# Designing a minibinder for a Clostridiales LysM protein

The target is a LysM domain-containing protein from a Clostridiales bacterium.

Target sequence: MKTALVCIDIYTVNEGDTLYSISEKYDVPVSLLMRINCIDDPYNLRIGTKLCIPGTEEQLPGNRPEPYKTHTVIPGDTLYLIAKKHGIKLDSLMRANPDIDPYNLLIGTELRIPG

Starting binder: SMSPAQRRMYKKQVAFSLLMIAARSPAFAERLMKKVKELGLSQDAIDLILAFVESGGKPPANRKIIAKYSKGFDEMVEKADDLEPLLDQ

Structure prediction before any mutation:
Amino acid sequence: MKTALVCIDIYTVNEGDTLYSISEKYDVPVSLLMRINCIDDPYNLRIGTKLCIPGTEEQLPGNRPEPYKTHTVIPGDTLYLIAKKHGIKLDSLMRANPDIDPYNLLIGTELRIPG
Amino acid sequence: SMSPAQRRMYKKQVAFSLLMIAARSPAFAERLMKKVKELGLSQDAIDLILAFVESGGKPPANRKIIAKYSKGFDEMVEKADDLEPLLDQ
């Protein structure tokens, strides 16, 4: 019944990270991060630890099938205007499209619209 | 909530969006220049708007124009909260 969870990324803990900050970065509940990574003390997170970031197979880079809406860039588009049109935050749009130059949106580029 | 860096990027995208609309709409460009003058922004901001109108807002020229008129762009970014309502019209 449940969709199987896989590691969609392996995150290396850096200085200053907390499970909370990592949870916010990946939009994954702290409790799920702890369960999948077998963590029983969220405050004992060592620098260099490799964390499995859980997700479904659809969330893997290159395996993002149909649930993503896309927007094909037209003349006059900006990320701000596109985000506003789709009712999403600018930051969310930028994170979904990390290789996009905000000032150089080529006409015909397909942007991922996070849901 | 947005970090200070995220907030500044947001304001930059507001300013950039104003320029991109101005590049496609002479009527909007006139309204934008009027508002920029009312806010006391420098001639550099006016020249920036006119340069976008002339170029049509086409990549890759946008970064070069923004760099040339960087004072005007920074002024529009600083006043993004005052200018953003124009994008709702």
């Amino acid at each position: 019944m449940k969709t199987a969870l896989v590691c969609i990324d392996i995150y290396t803990v850096n200085e200053g990270d907390t499970l909370y900050s990592i949870s916010e970065k990946y939009d994954v509940p702290v409790s799920l991060l702890m369960r999948i990574n077998c963590i029983d003390d969220p405050y004992n997170l060592r620098i260099g630890t490799k964390l499995c970031i859980p997700g479904t197979e659809e969330q893997l880079p290159g395996n993002r099938p149909e649930p993503y809406k896309t927007h094909t860039v037209i003349p006059g588009d900006t990320l701000y205007l596109i985000a506003k049109k789709h009712g999403i935050k600018l930051d969310s749009l930028m994170r979904a499209n990390p290789d996009i130059d905000p000032y150089n949106l080529l006409i015909g580029t397909e942007l991922r619209i996070p849901g | 909530s947005m970090s200070p860096a995220q907030r500044r990027m947001y304001k930059k995208q507001v300013a950039f969006s104003l320029l991109m609309i101005a590049a496609r709409s002479p009527a909007f460009a006139e309204r934008l220049m009027k508002k920029v003058k009312e806010l006391g922004l420098s001639q550099d901001a006016i020249d920036l708007i006119l340069a976008f109108v002339e170029s049509g807002g086409k990549p890759p020229a946008n970064r070069k124009i923004i760099a040339k008129y960087s004072k005007g762009f920074d002024e529009m970014v600083e006043k993004a909260d005052d200018l953003e309502p124009l994008l709702d019209q």

However plausible they look, all the structures and binding effects here are computed, not measured.

## The target's loops

The first design swaps Phe16Glu in the binder's first helix, where the phenylalanine rests on the target's loop residues Thr78 and Tyr103. This is expected to reduce affinity sharply, and no reliable binding arrangement emerges. Probably a carboxylate is too costly to bury where a nonpolar ring lay. The starting binder remains the template.

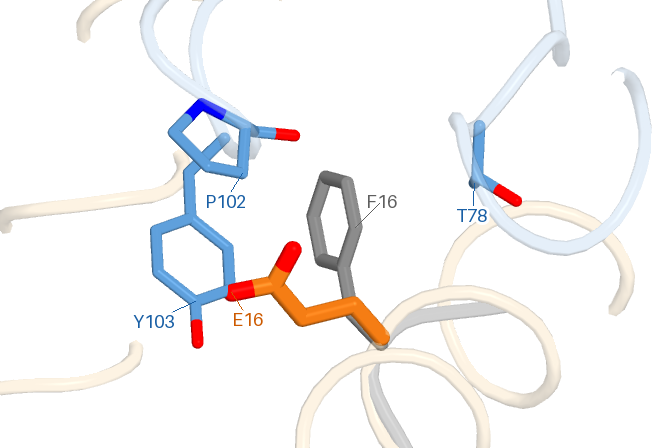
Phe16Glu, overlaid on the template's pose, near Thr78, Pro102 and Tyr103, with the old side chain gray, the new one orange and target residues blue. Dashes in these pictures mark polar contacts in a single prediction; the text counts only contacts that most of the models share.

Pro60Glu, in the binder's fourth helix, replaces a proline that only grazes the target's Asn104. The design is predicted to bind better and becomes the template. Glu60 makes equally little contact, but the binder's Pro59 now meets the target's Leu105, and its Asn62 settles against Tyr103. Removing the proline may let this stretch of backbone fit the loop more closely.

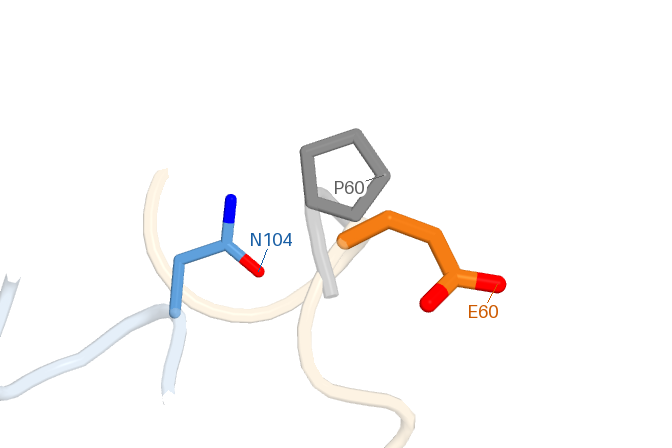
Pro60Glu beside the target's Asn104.

## Around the target's Tyr80 and Lys84

Val14Met and Glu84Leu come together. Both original residues lie against the target's Tyr80, and Glu84, from the binder's fifth helix, also hydrogen-bonds to it. The modelled interaction gets much weaker. Both replacements still touch the ring, but leucine cannot make the hydrogen bond. That loss is a plausible cause, though the longer methionine could also contribute.

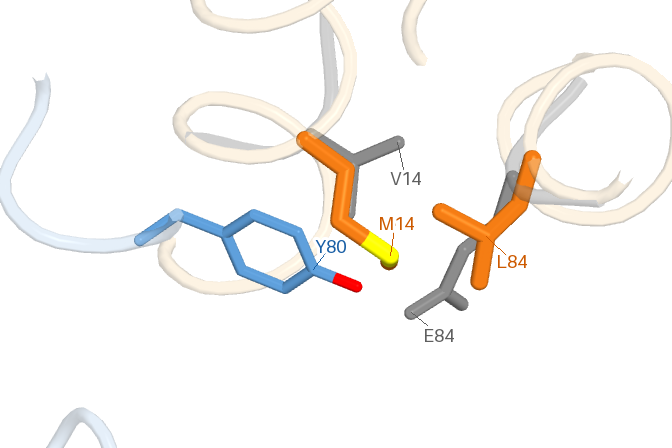
Val14Met and Glu84Leu around the target's Tyr80.

Asp88His changes the fifth-helix residue that forms a salt bridge with the target's Lys84. The predicted effect is strongly negative. Histidine merely brushes Tyr80 and offers the lysine no negative charge, which likely explains at least part of the drop.

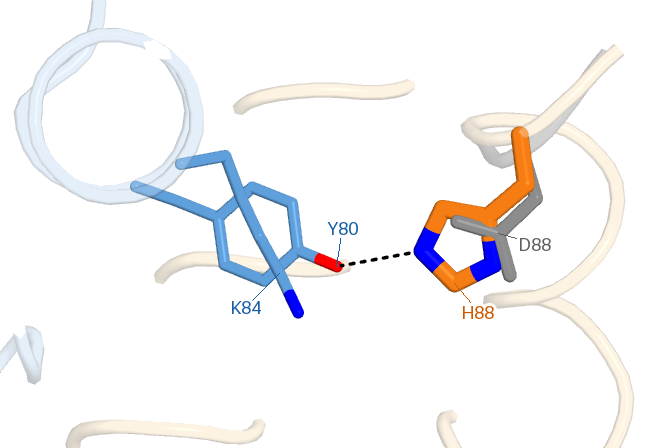
Asp88His with the target's Tyr80 and Lys84.

## The binder's first and fourth helices

Near the start of the first helix, Pro4Ala replaces a residue with no lasting target contact. Predicted binding is essentially unchanged, and the template stays. Alanine makes no steady contact either, so the position seems to lie outside the interface.

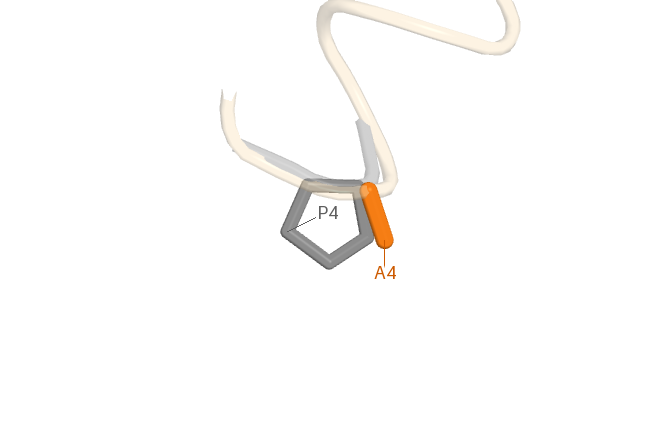
Pro4Ala, with no target residue near enough to draw.

Further along, Ser17Leu removes a serine that hydrogen-bonds to the target's Thr78 and nestles against both Thr78 and Leu81. The swap is expected to hurt badly, and the complex can no longer be modelled with confidence. Leucine lacks the hydroxyl and is probably too bulky for the space.

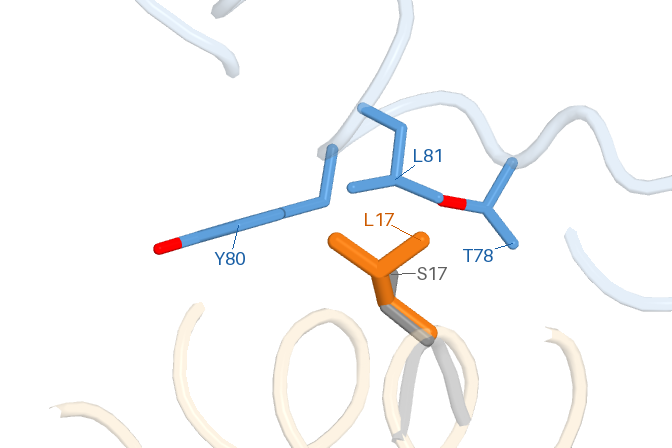
Ser17Leu, overlaid on the template's pose, among the target's Thr78, Tyr80 and Leu81.

In the fourth helix, Arg63Lys alters a side chain that pairs with the target's Asp101 and lies against Tyr103. This design is predicted to bind worse. Lysine keeps both interactions, so the contacts alone don't explain it. Arginine's flat guanidinium group may simply suit a carboxylate and an aromatic ring better than an amine does.

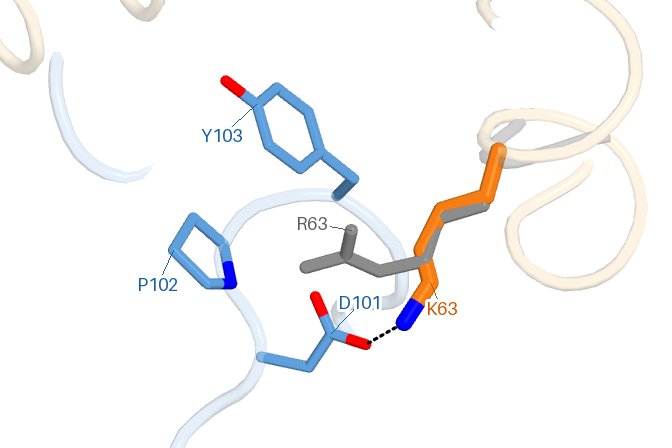
Arg63Lys beside the target's Asp101, Pro102 and Tyr103.

The next design combines Phe16Leu, at the contact with the target's Thr78 and Tyr103, with Asp47Asn, a third-helix position that has no steady target contact. The pair is expected to enhance affinity, and both swaps enter the template.

Leu16 keeps the same partners, and Asn47 stays off the interface. The binder's Met9 gains the target's Pro102, Lys12 reaches Tyr103, and Gln13 hydrogen-bonds to the backbone of Leu79. Meanwhile the binder's Ser17 and Asn62 lose their packing against Thr78 and Tyr103, respectively. A smaller nonpolar residue may let the helix seat differently, but neither swap is tested alone.

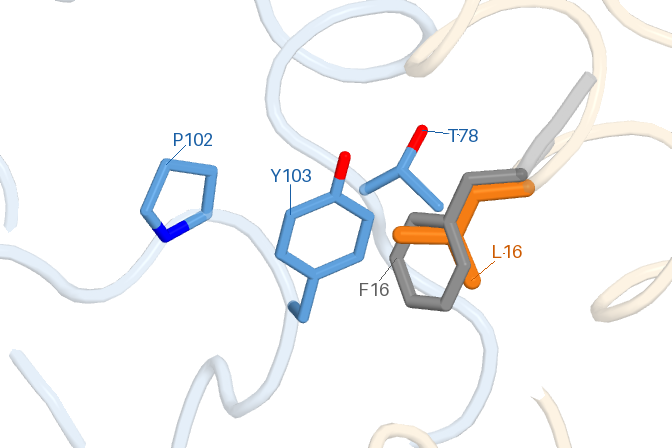
Phe16Leu next to the target's Thr78, Pro102 and Tyr103.

## The face of Tyr80

Val14Leu enlarges a residue lying on the target's Tyr80, while Asp88Gly removes the partner of its Lys84. The modelled interaction gets weaker. Leu14 still touches the ring, but the salt bridge is gone. The binder's Ser17 regains Thr78, while Met9, Pro59 and Glu84 lose packing against the target's Pro102, Ile107 and Tyr80, respectively. The missing charge pair is a likely contributor, as with histidine, though leucine's share is unknown.

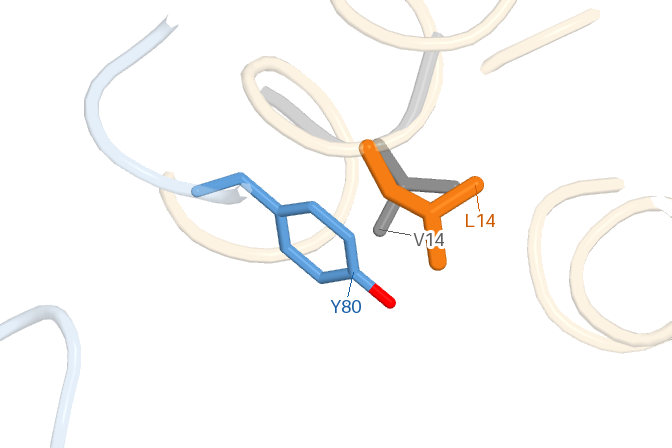
Val14Leu against the target's Tyr80.

Val14Ala shrinks the same Tyr80 contact, with no other swap. The predicted effect is negative. Alanine still reaches the tyrosine, but the contacts recently gained by the binder's Met9, Lys12 and Gln13 disappear. Valine's shape may help hold the first helix in position.

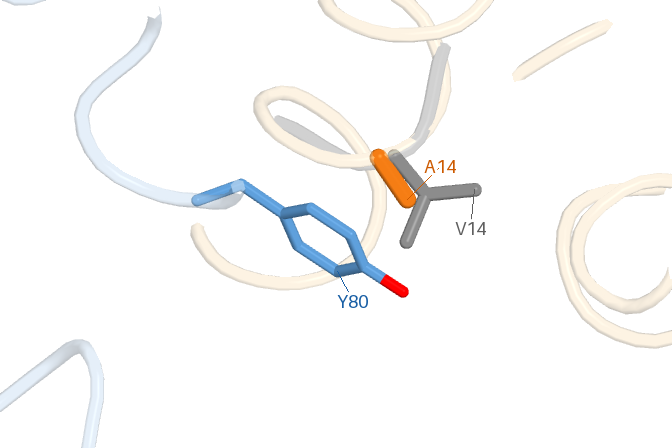
Val14Ala at the target's Tyr80, with the template overlaid on the new pose.

## The two ends of the first helix

Arg24Phe replaces an arginine that, in the current template, leans on the target's Pro75. It is expected to help, and this design becomes the template. Phenylalanine covers both Pro75 and Gly76. Proline's ring and glycine's exposed backbone probably suit a flat aromatic group better than a flexible, charged one.

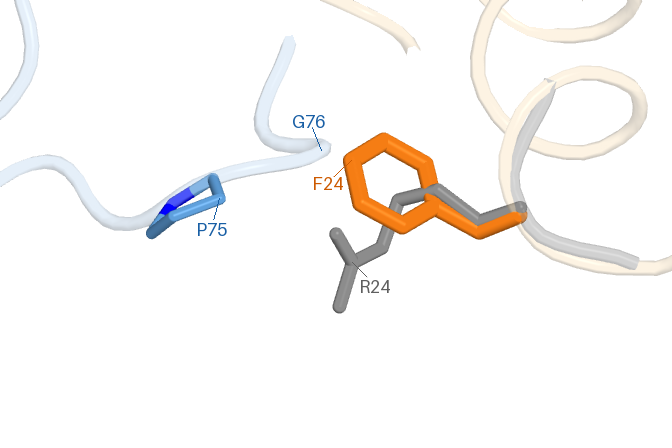
Arg24Phe at the target's Pro75 and Gly76, with the previous template overlaid on the new pose.

At the other end, Ala5Leu enlarges a residue that has no consistent target contact. The modelled interaction is about as strong as before, and the swap is not kept. Leucine finds no stable partner either, so its extra surface apparently goes unused.

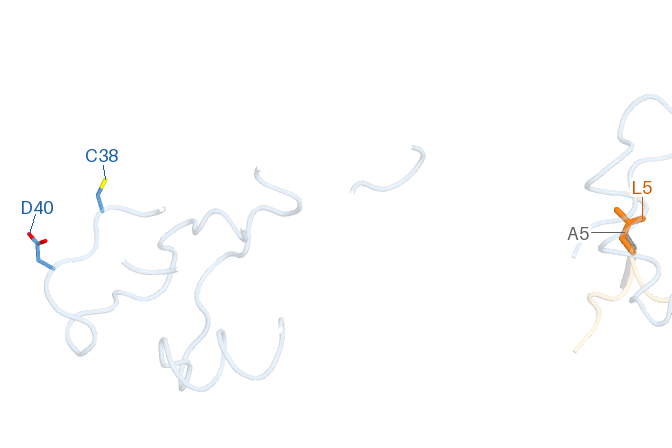
Ala5Leu with the target's Cys38 and Asp40.

## Across both contact patches

Gln6Asp changes a first-helix residue that skims the target's Asp91 and Arg95, and it comes with Arg63Lys at the Asp101 and Tyr103 contact. Together they are expected to reduce affinity. Lys63 keeps its partners, while Asp6 puts a negative charge near Asp91. Repulsion is plausible, but Arg63Lys is unfavorable by itself and could account for the result.

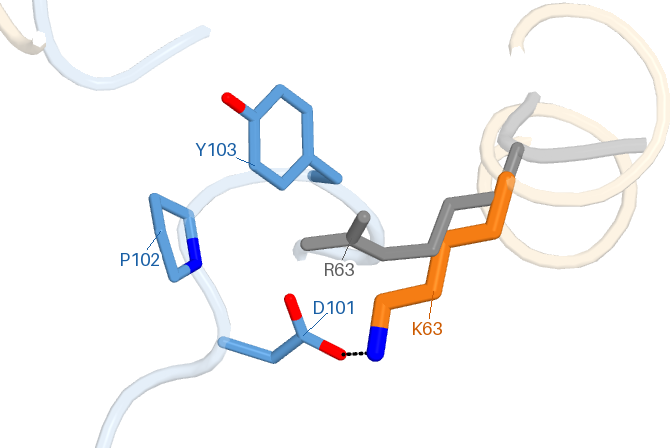
Arg63Lys near the target's Asp101, Pro102 and Tyr103.

Lys12Arg and Leu16Glu both change residues that touch the target's Tyr103, with Leu16 also covering Thr78. The design is predicted to bind far worse. Arg12 holds on to the tyrosine, but Glu16 loses it and hardly reaches Thr78. The binder's Met9, Gln13 and Ser17 pick up contacts, while Phe24 lets go of the target's Pro75, and Pro59 of Asn104 and Leu105. Given the earlier Phe16Glu result, glutamate is the likelier cause.

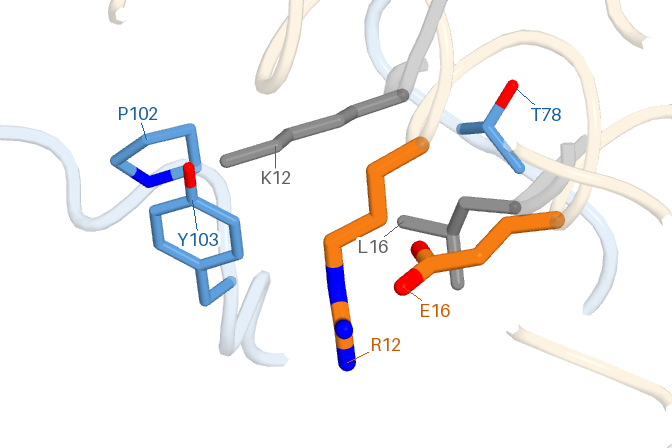
Lys12Arg and Leu16Glu near the target's Thr78, Pro102 and Tyr103.

Ala5Gly, at a position without steady contacts, is paired with Glu84Arg, which replaces the binder's hydrogen-bond partner for Tyr80. The predicted effect is large and negative. Gly5 stays clear of the target, and Arg84 lies against the tyrosine without the hydrogen bond, as leucine did. That shared loss points to the glutamate, although glycine could also loosen the first helix.

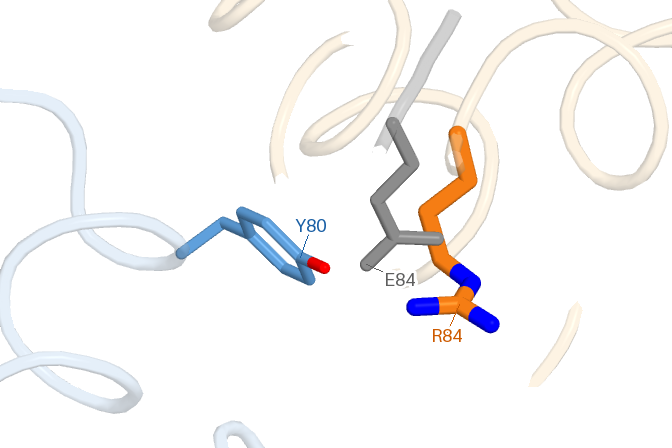
Glu84Arg beside the target's Tyr80.

Glu60Lys reverses the charge of a residue that by now has a backbone hydrogen bond with the target's Asn104. It is combined with Arg63Lys, at the Asp101 and Tyr103 contact. The modelled interaction weakens. Both lysines preserve those contacts, while the binder's Pro59 loses the target's Ile107 and Ser17 gains Thr78. Arg63Lys may again be enough, leaving the importance of charge at position 60 unresolved.

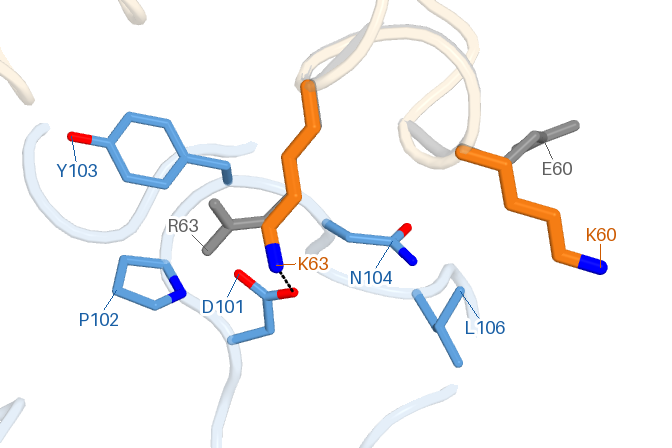
Glu60Lys and Arg63Lys along the target's loop, including Asp101, Tyr103 and Asn104.

## What the target wants

The best design carries Pro60Glu, Phe16Leu, Asp47Asn and Arg24Phe. Its interface is modelled with confidence, and it is predicted to bind far better than the starting binder.

Final binder: SMSPAQRRMYKKQVALSLLMIAAFSPAFAERLMKKVKELGLSQDAINLILAFVESGGKPEANRKIIAKYSKGFDEMVEKADDLEPLLDQ

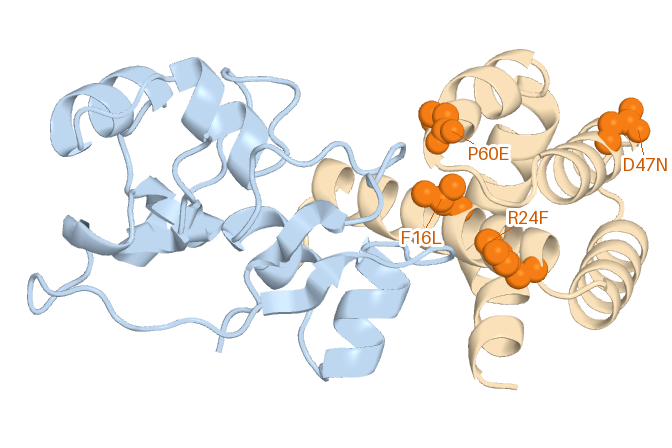
The final complex, with the target pale blue, the binder pale orange and side chains that differ from the start as orange spheres.

On the binder's first helix, the predictions favor valine at 14 against the target's Tyr80, a nonpolar residue such as leucine at 16 against Thr78 and Tyr103, a small hydrogen-bonding serine at 17 for Thr78, and an aromatic ring at 24 over Pro75 and Gly76. Tyr10 and Gln13, never varied, add packing on the target's Tyr80 and Leu90 and hydrogen bonds to its backbone.

On the fourth helix, they favor glutamate over proline at 60, and arginine at 63 for the target's Asp101 and Tyr103. On the fifth, they favor keeping the acids: Glu84 for the target's Tyr80 and Asp88 for its Lys84.

They argue against glutamate at binder position 16, bulk at 17, alanine at 14 and lysine at 63, and, less certainly, an acid at 6 facing the target's Asp91. Alanine at 4 and leucine at 5 make little predicted difference.